Biochemist: The target is a UEV domain-containing protein from Rotaria socialis. Where does our 65-residue helical minibinder sit?

Structural biologist: Across a patch of strands and neighbouring loops. All structures and binding outcomes here are computed, not measured.

Biochemist: The target sequence is: MVKQSQNEIDQMVQRARPTNRDLVRRDITHGINLPISNLVLKLKEYYYNDGNSKELLCLDGTVACEYKGNRYYIPIEIWFQQDHPNVPPLAYVKPTSDMFVSTASRDVQPDGTIIIPYIKNWRHPNSDLQTLLKAIVNSTAIF

The starting binder is: NKSSFEFFLRYHLNRFIRMSRFLRRIAREAGSMSPEEIEEELEKFFRHLREFLEEFYEFIRRLLQ

Backbone model:
């Protein structure tokens, strides 16, 4: 398991300048440290449907799940919006050439967008990244 | 593997469409931007487009092996 240093995380959060810096840092740290999590924090440009773009914090990698006694890895990316945690992250299942990817779930749109009730009903402080990652695993692991 | 390739294309097509909308916005707003602002936005865009194309090409290479 490759872990990013807390200093690397702090530097990226500082550069991204999210509105709720300490809350975002804590949320990311809790999510990265989950046993099912193999995610790396990156700072990347997100292109919105309206033609705007913004440099956002992005967790990229896999989350582990169990299905019918077998262990699978779901490749995902999680983008933190400017006003997170007051708003949910944007979550996608990613295609990869060397990992099993289940797209049969009704919770994943054809373009990879994750649409689960936990995201739809997102409400700070009751909603957080750690629980979101668990919800994603439970949703996609069924199929 | 047909469904994996279709998912790959749809995922990346969505990203490409969003990037192309960025170019269209710049074209619409170019009259209100300085040459320096236009150059900065285009340089950033083409850097990200190159990264996108490299990722797409590498995936295709691995898939076809």
């Amino acid at each position: 398991m490759v872990k990013q240093s807390q200093n690397e995380i702090d530097q990226m959060v500082q550069r991204a300048r999210p509105t709720n810096r300490d809350l975002v840092r804590r949320d990311i740290t809790h999510g990265i440290n989950l046993p099912i999590s193999n995610l790396v924090l990156k700072l990347k440009e997100y292109y919105y449907n309206d033609g705007n773009s913004k440099e956002l914090l992005c967790l990229d990698g896999t989350v582990a799940c169990e299905y019918k006694g077998n262990r699978y890895y779901i490749p995902i990316e999680i983008w933190f919006q400017q006003d997170h945690p007051n708003v949910p992250p944007l979550a996608y299942v990613k295609p990869t050439s060397d990992m099993f990817v289940s797209t049969a779930s009704r919770d994943v749109q054809p373009d990879g967008t994750i649409i689960i009730p936990y995201i739809k009903n997102w409400r700070h402080p009751n909603s957080d990244l750690q629980t979101l990652l668990k919800a994603i695993v439970n949703s996609t692991a069924i199929f | 593997n047909k469904s994996s390739f279709e998912f790959f294309l749809r995922y990346h097509l969505n990203r490409f469409i969003r990037m192309s909308r960025f170019l269209r916005r710049i074209a619409r707003e170019a009259g209100s931007m300085s040459p320096e602002e236009i150059e900065e936005e285009l340089e950033k865009f083409f850097r990200h487009l190159r990264e996108f194309l490299e990722e797409f090409y590498e995936f295709i290479r691995r898939l076809l092996q």

Substitutions are always in the binder. What would you expect from tryptophan in place of His12 and valine in place of Met19?

Structural biologist: Probably weaker binding. On the first helix, Trp12 only grazes target Pro95, as histidine does, while the shorter Val19 loses target Tyr47. Binder Tyr11 and Asn14 also lose hydrogen bonds.

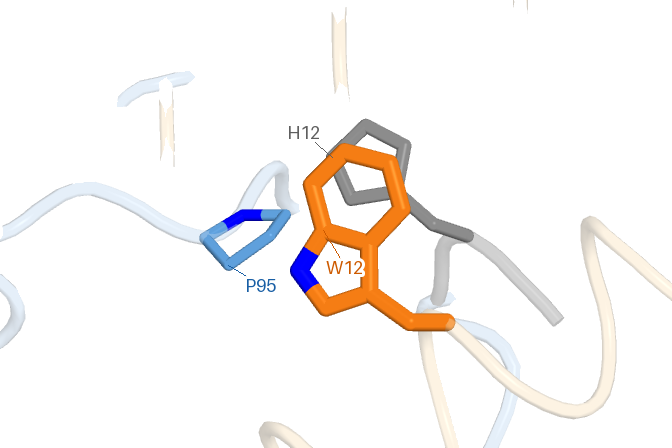
Tryptophan in place of His12 near Pro95, with old side chains gray, new ones orange and target residues blue. Here and below, any dashes link polar atoms that lie close in one sampled model; the text counts only contacts that most of the models share.

Biochemist: With serine in place of His48 and glutamate in place of Arg62, is binding tighter?

Structural biologist: Yes, predicted to be tighter. On the second helix, Ser48 gives up target Glu45 but keeps the hydrogen bond to Tyr47, and Glu62 gains one to target Ser97. Either could help. This becomes the parent sequence.

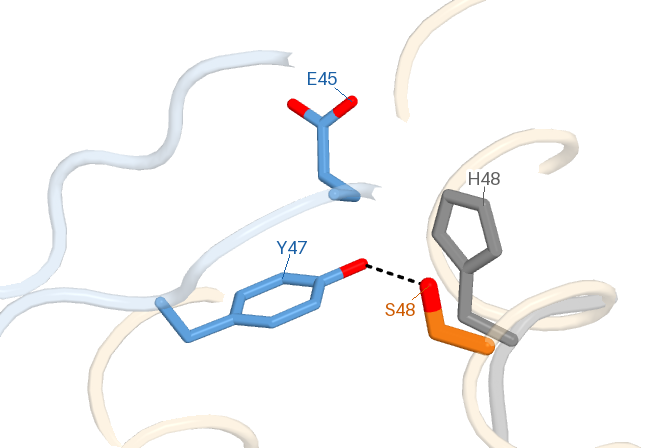
Serine in place of His48, with target Glu45 and Tyr47.

Biochemist: What do methionine in place of Phe7 and lysine in place of Glu39 do to the complex?

Structural biologist: Nothing notable is predicted, so the parent stays. Met7 trades some contacts but still covers target Val93 and Pro95, suggesting another hydrophobic group can serve. Position 39 makes no lasting contact.

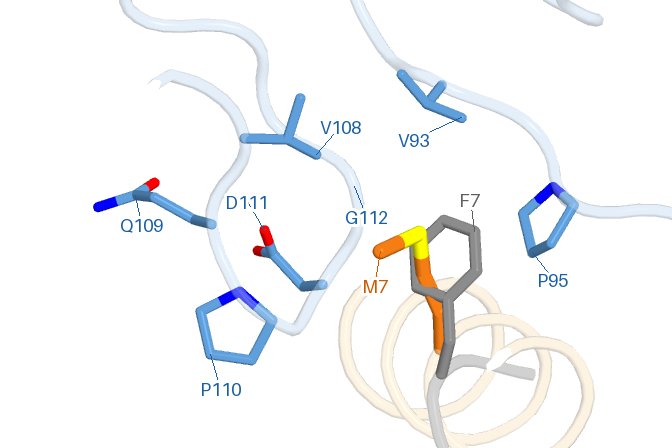
Methionine in place of Phe7, with target Val93, Pro95, Val108 and Gly112.

Biochemist: Do glutamine in place of Ser48 and isoleucine in place of Leu63 reduce binding?

Structural biologist: Yes, in the model. The longer Gln48 hydrogen-bonds to target Glu45's backbone instead of Tyr47, and binder Glu41 nears Glu45, possibly repelling it. Ile63 loses a faint contact with target Ser97.

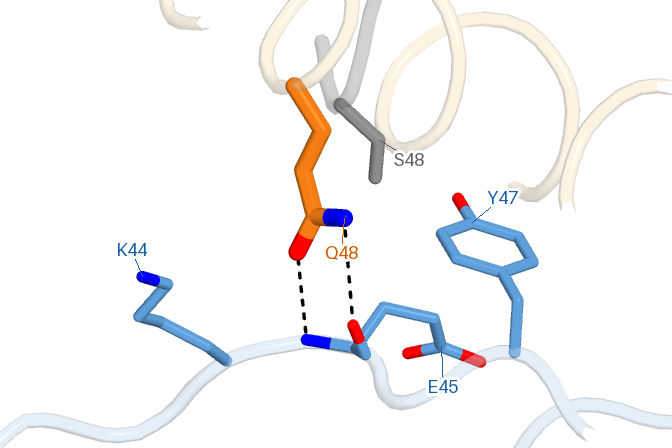
Glutamine in place of Ser48, with target Glu45 and Tyr47.

Biochemist: Should leucine in place of Phe22 and asparagine in place of Leu63 improve the binder?

Structural biologist: No, expect a decline. Phe22 spans target Tyr47 and Ser53, whereas leucine reaches only Tyr47, a plausible cost. Asn63, like its predecessor, just brushes target Ser97.

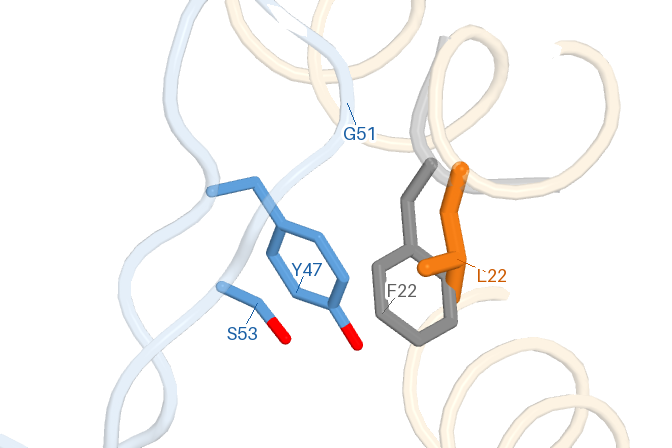
Leucine in place of Phe22, with target Tyr47 and Ser53.

Biochemist: What would you expect from alanine in place of Ser3 and arginine in place of Glu62?

Structural biologist: Probably no change. Ala3 loses a marginal touch on target Val101, and Arg62 forfeits the Ser97 hydrogen bond. That points to Ser48 as the source of the earlier gain.

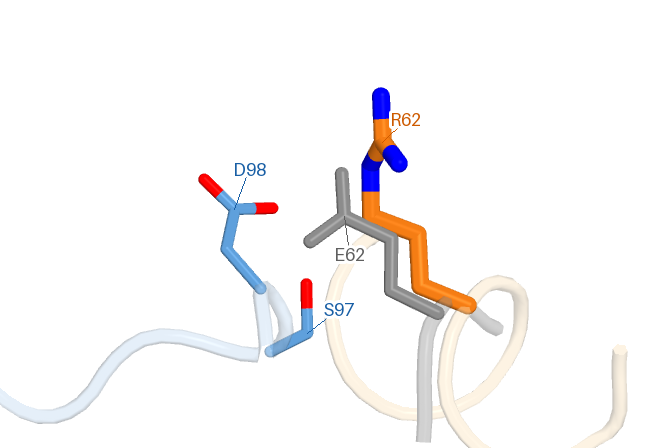
Arginine in place of Glu62, with target Ser97 and Asp98.

Biochemist: With isoleucine in place of Arg10 and phenylalanine in place of Glu62, is binding tighter?

Structural biologist: No, about as tight in the prediction. Ile10 keeps target Pro110 and adds Asp111, while Phe62 rests on Ser97 without a hydrogen bond. Neither charge seems essential.

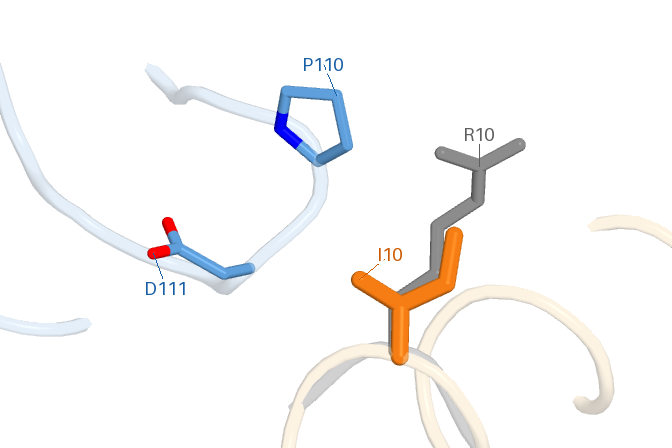
Isoleucine in place of Arg10, with target Pro110 and Asp111.

Biochemist: What do serine in place of Asn14 and leucine in place of Ile60 do to the complex?

Structural biologist: They strengthen it in the model, and both carry forward. The parent's Asn14 merely lies against target Asp111, while serine's hydroxyl hydrogen-bonds to it. That is the visible gain, though Leu60, without steady target contact, could act indirectly.

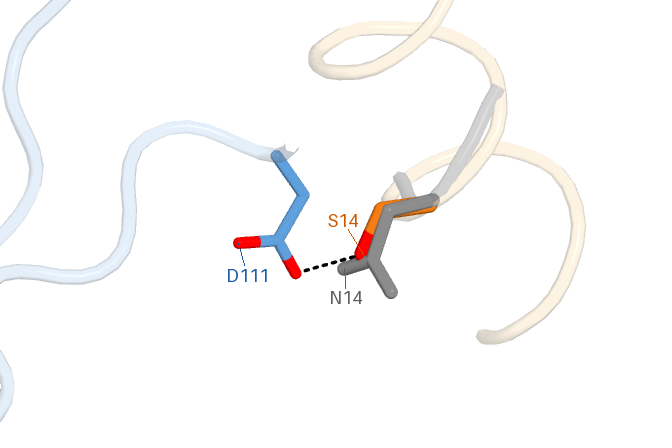
Serine in place of Asn14, with target Asp111.

Biochemist: Do isoleucine in place of Arg21 and valine in place of Ser48 reduce binding?

Structural biologist: Yes, a reduction is predicted. Both remove polar groups: Ile21 loses arginine's hydrogen bonds to target Asn49, and Val48 touches Tyr47 but has no hydroxyl to bond with it.

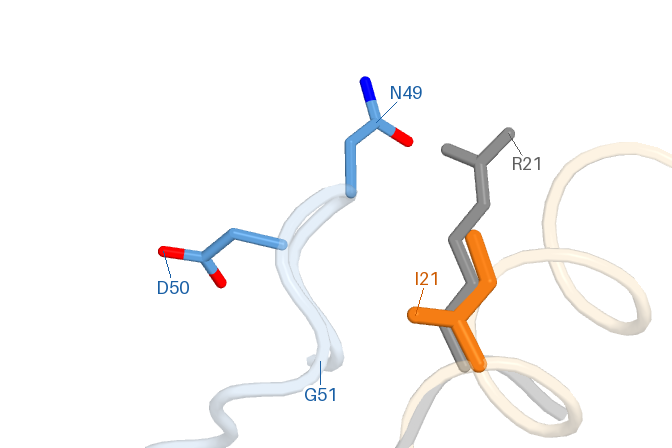
Isoleucine in place of Arg21, with target Asn49 and Gly51.

Biochemist: Should asparagine in place of Arg10 and isoleucine in place of Phe22 improve the binder?

Structural biologist: No, expect a steep decline. Asn10 retains target Pro110, but Ile22 hardly reaches Tyr47 or Ser53. Branching near the backbone, isoleucine probably cannot cover the surface a flat ring does.

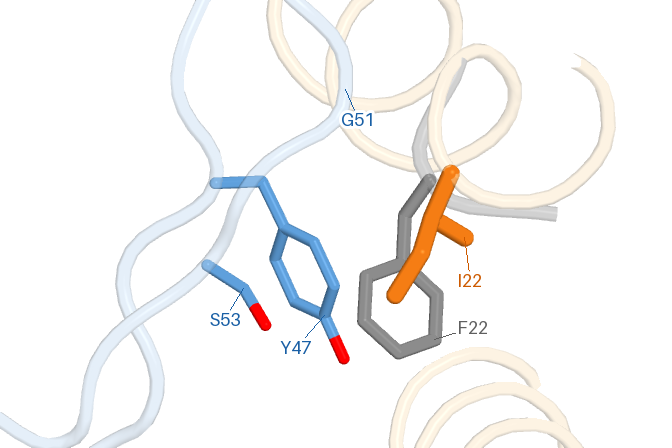
Isoleucine in place of Phe22, with target Tyr47, Gly51 and Ser53.

Biochemist: What would you expect from glycine in place of Arg10 and histidine in place of Tyr11?

Structural biologist: Probably weaker binding. Gly10 largely lets go of target Pro110 and may loosen the helix. His11 bonds to the backbone of target Asp111, but loses tyrosine's hydrogen bond to Glu77 and its packing against Lys94.

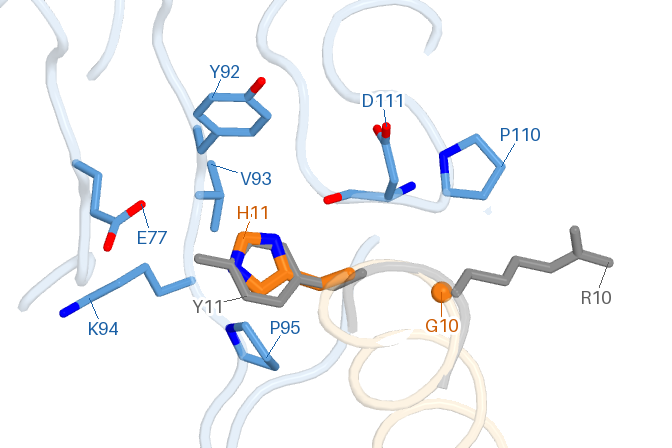
Histidine in place of Tyr11 and glycine in place of Arg10, with target Glu77, Lys94, Pro110 and Asp111.

Biochemist: With isoleucine in place of Arg21 and proline in place of Glu55, is binding tighter?

Structural biologist: No, predicted to be about equal. The hydrogen bonds to target Asn49 vanish again, and Pro55 makes no steady contact. This hints that Val48 caused the earlier drop, although binder Arg15 now forms a salt bridge with target Glu77, which may compensate.

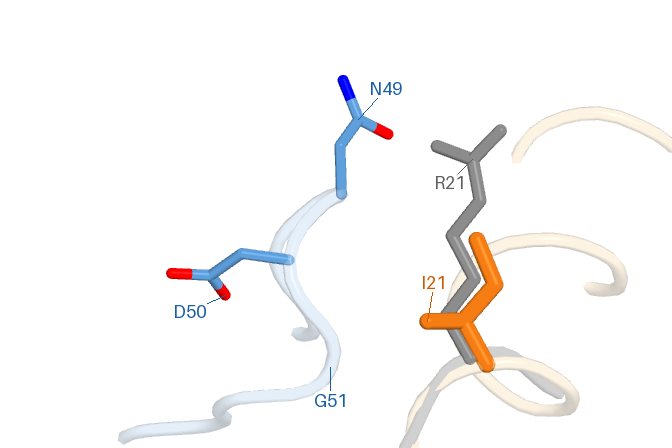
Isoleucine in place of Arg21, with target Asn49, Asp50 and Gly51.

Biochemist: What do arginine in place of Phe8 and tyrosine in place of Phe22 do to the complex?

Structural biologist: They are predicted to weaken it. Tyr22 preserves the ring's contacts. Arg8 extends beyond target Pro95 to Thr96 and Ser97, which binder Phe59 loses, so arginine may be displacing it.

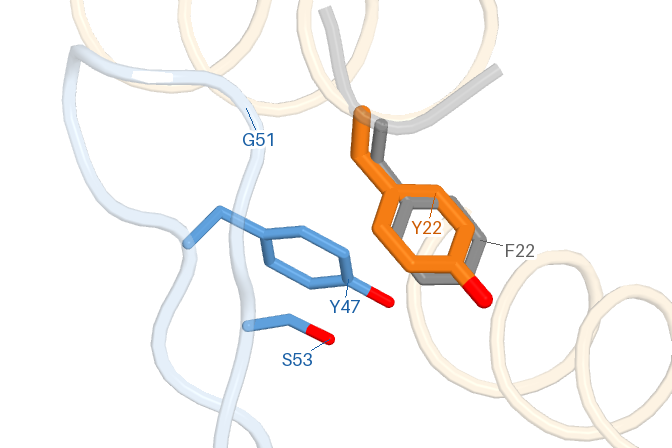
Tyrosine in place of Phe22, with target Tyr47 and Ser53.

Biochemist: Do alanine in place of Ser4 and tyrosine in place of Phe59 reduce binding?

Structural biologist: No, predicted binding increases, giving a new parent. Tyr59 keeps target Thr96 and Ser97, adds Pro95, and hydrogen-bonds to Thr96's backbone. Ala4 now skims target Met99 and Phe100, and binder Ser3 settles against Phe100.

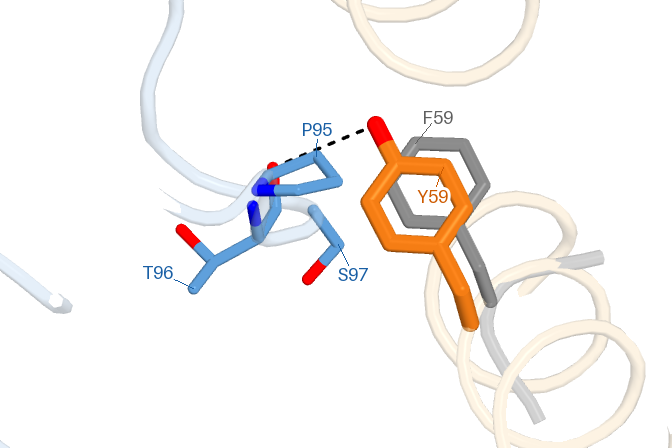
Tyrosine in place of Phe59, with target Pro95, Thr96 and Ser97.

Biochemist: Should alanine in place of Glu6 and valine in place of Ile26 improve the binder?

Structural biologist: No, expect no meaningful change. Neither first-helix position engages the target steadily, before or after.

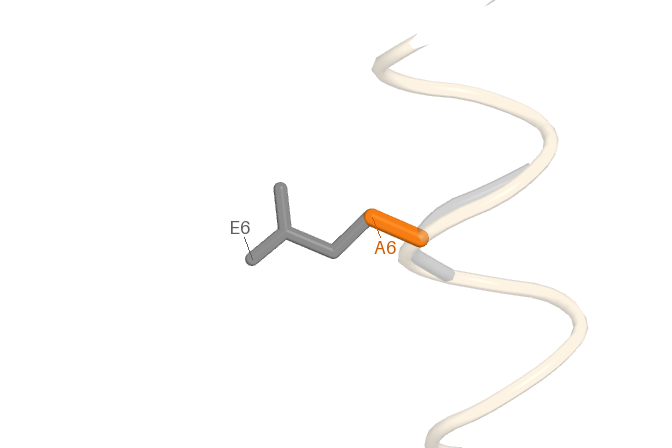
Alanine in place of Glu6, with no target residue close enough to draw.

Biochemist: What would you expect from leucine in place of Phe45 and glutamine in place of Glu62?

Structural biologist: Probably nothing. Leu45 sits more closely on target Tyr47 and Gln62 hydrogen-bonds to Ser97, but binder Tyr59 slips off Pro95. Extra contacts need not add up to a gain.

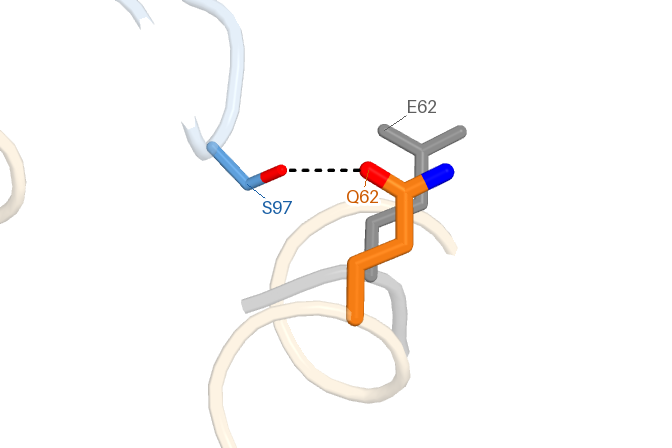
Glutamine in place of Glu62, with target Ser97.

Biochemist: With phenylalanine in place of Tyr59 and aspartate in place of Glu62, is binding tighter?

Structural biologist: No, less tight in the model. Phe59 retains the packing but loses the bond to target Thr96, while Asp62, like glutamate, only grazes Ser97. Given position 62's tolerance, the missing hydroxyl is the likelier cause.

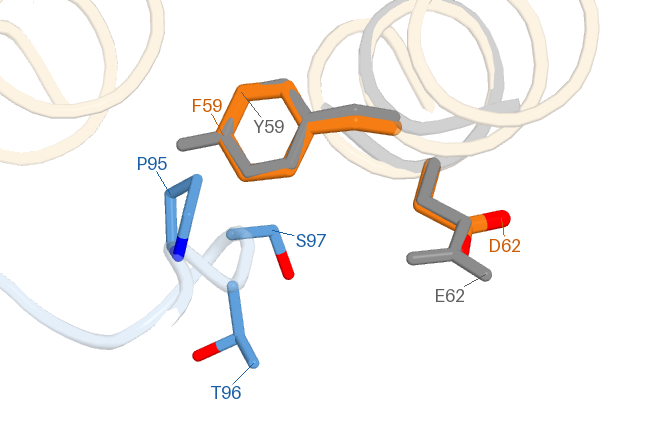
Phenylalanine in place of Tyr59 and aspartate in place of Glu62, with target Pro95, Thr96 and Ser97.

Biochemist: What do tyrosine in place of Phe22 and asparagine in place of Glu62 do to the complex?

Structural biologist: Nothing notable is predicted, so the parent stands. Tyr22 again covers target Tyr47 and Ser53, and Asn62 leans on Ser97. Since tyrosine is tolerated here, Arg8 probably explains that earlier round's decline.

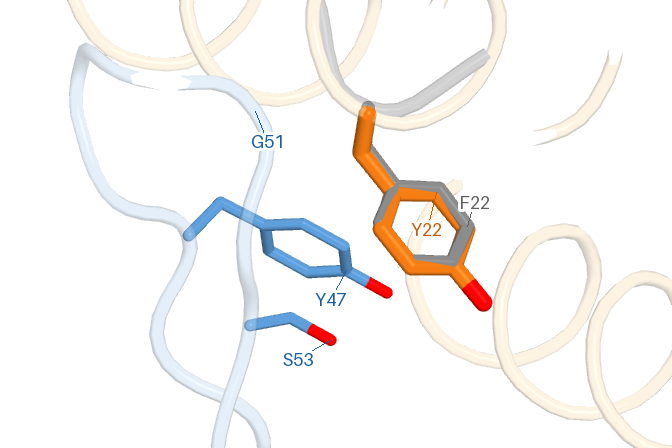
Tyrosine in place of Phe22, against target Tyr47 and Ser53.

Biochemist: Which design is best overall?

Structural biologist: The one with Ala4, Ser14, Ser48, Tyr59, Leu60 and Glu62. It is predicted to bind far better than the start, with a confidently modelled interface. Its sequence is: NKSAFEFFLRYHLSRFIRMSRFLRRIAREAGSMSPEEIEEELEKFFRSLREFLEEFYEYLRELLQ

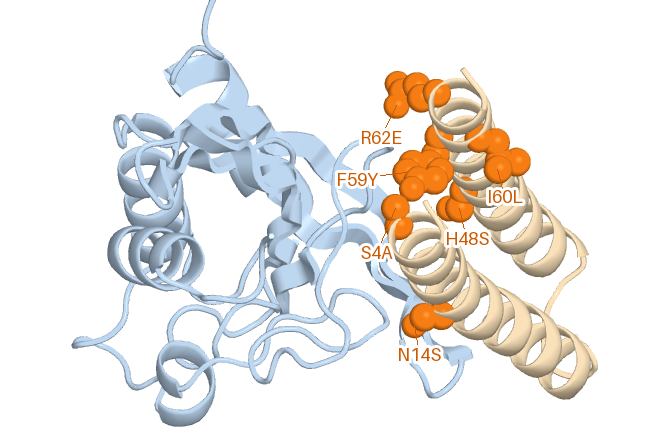
The final complex, target pale blue and binder pale orange, with side chains that differ from the start as orange spheres.

Biochemist: What does this target want from a binder?

Structural biologist: Substitutions came in pairs, so individual roles are inferred. Around target Tyr47, the predictions favor an aromatic ring at binder position 22, methionine at 19 and a small hydroxyl at 48. Binder Arg18, Arg21 and Arg25 hydrogen-bond along the adjoining stretch of target, though Arg21 seems replaceable.

Around target Pro95, they favor hydrophobic side chains at binder positions 7 and 8, with Tyr11 reaching target Glu77, Ser14 bonding to Asp111, and Tyr59 bonding to the Thr96 backbone. Position 62 accepts varied chemistry.

They argue against aliphatic residues at 22, especially isoleucine, larger or nonpolar residues at 48, arginine at 8, shortening Met19, and replacing either interface tyrosine.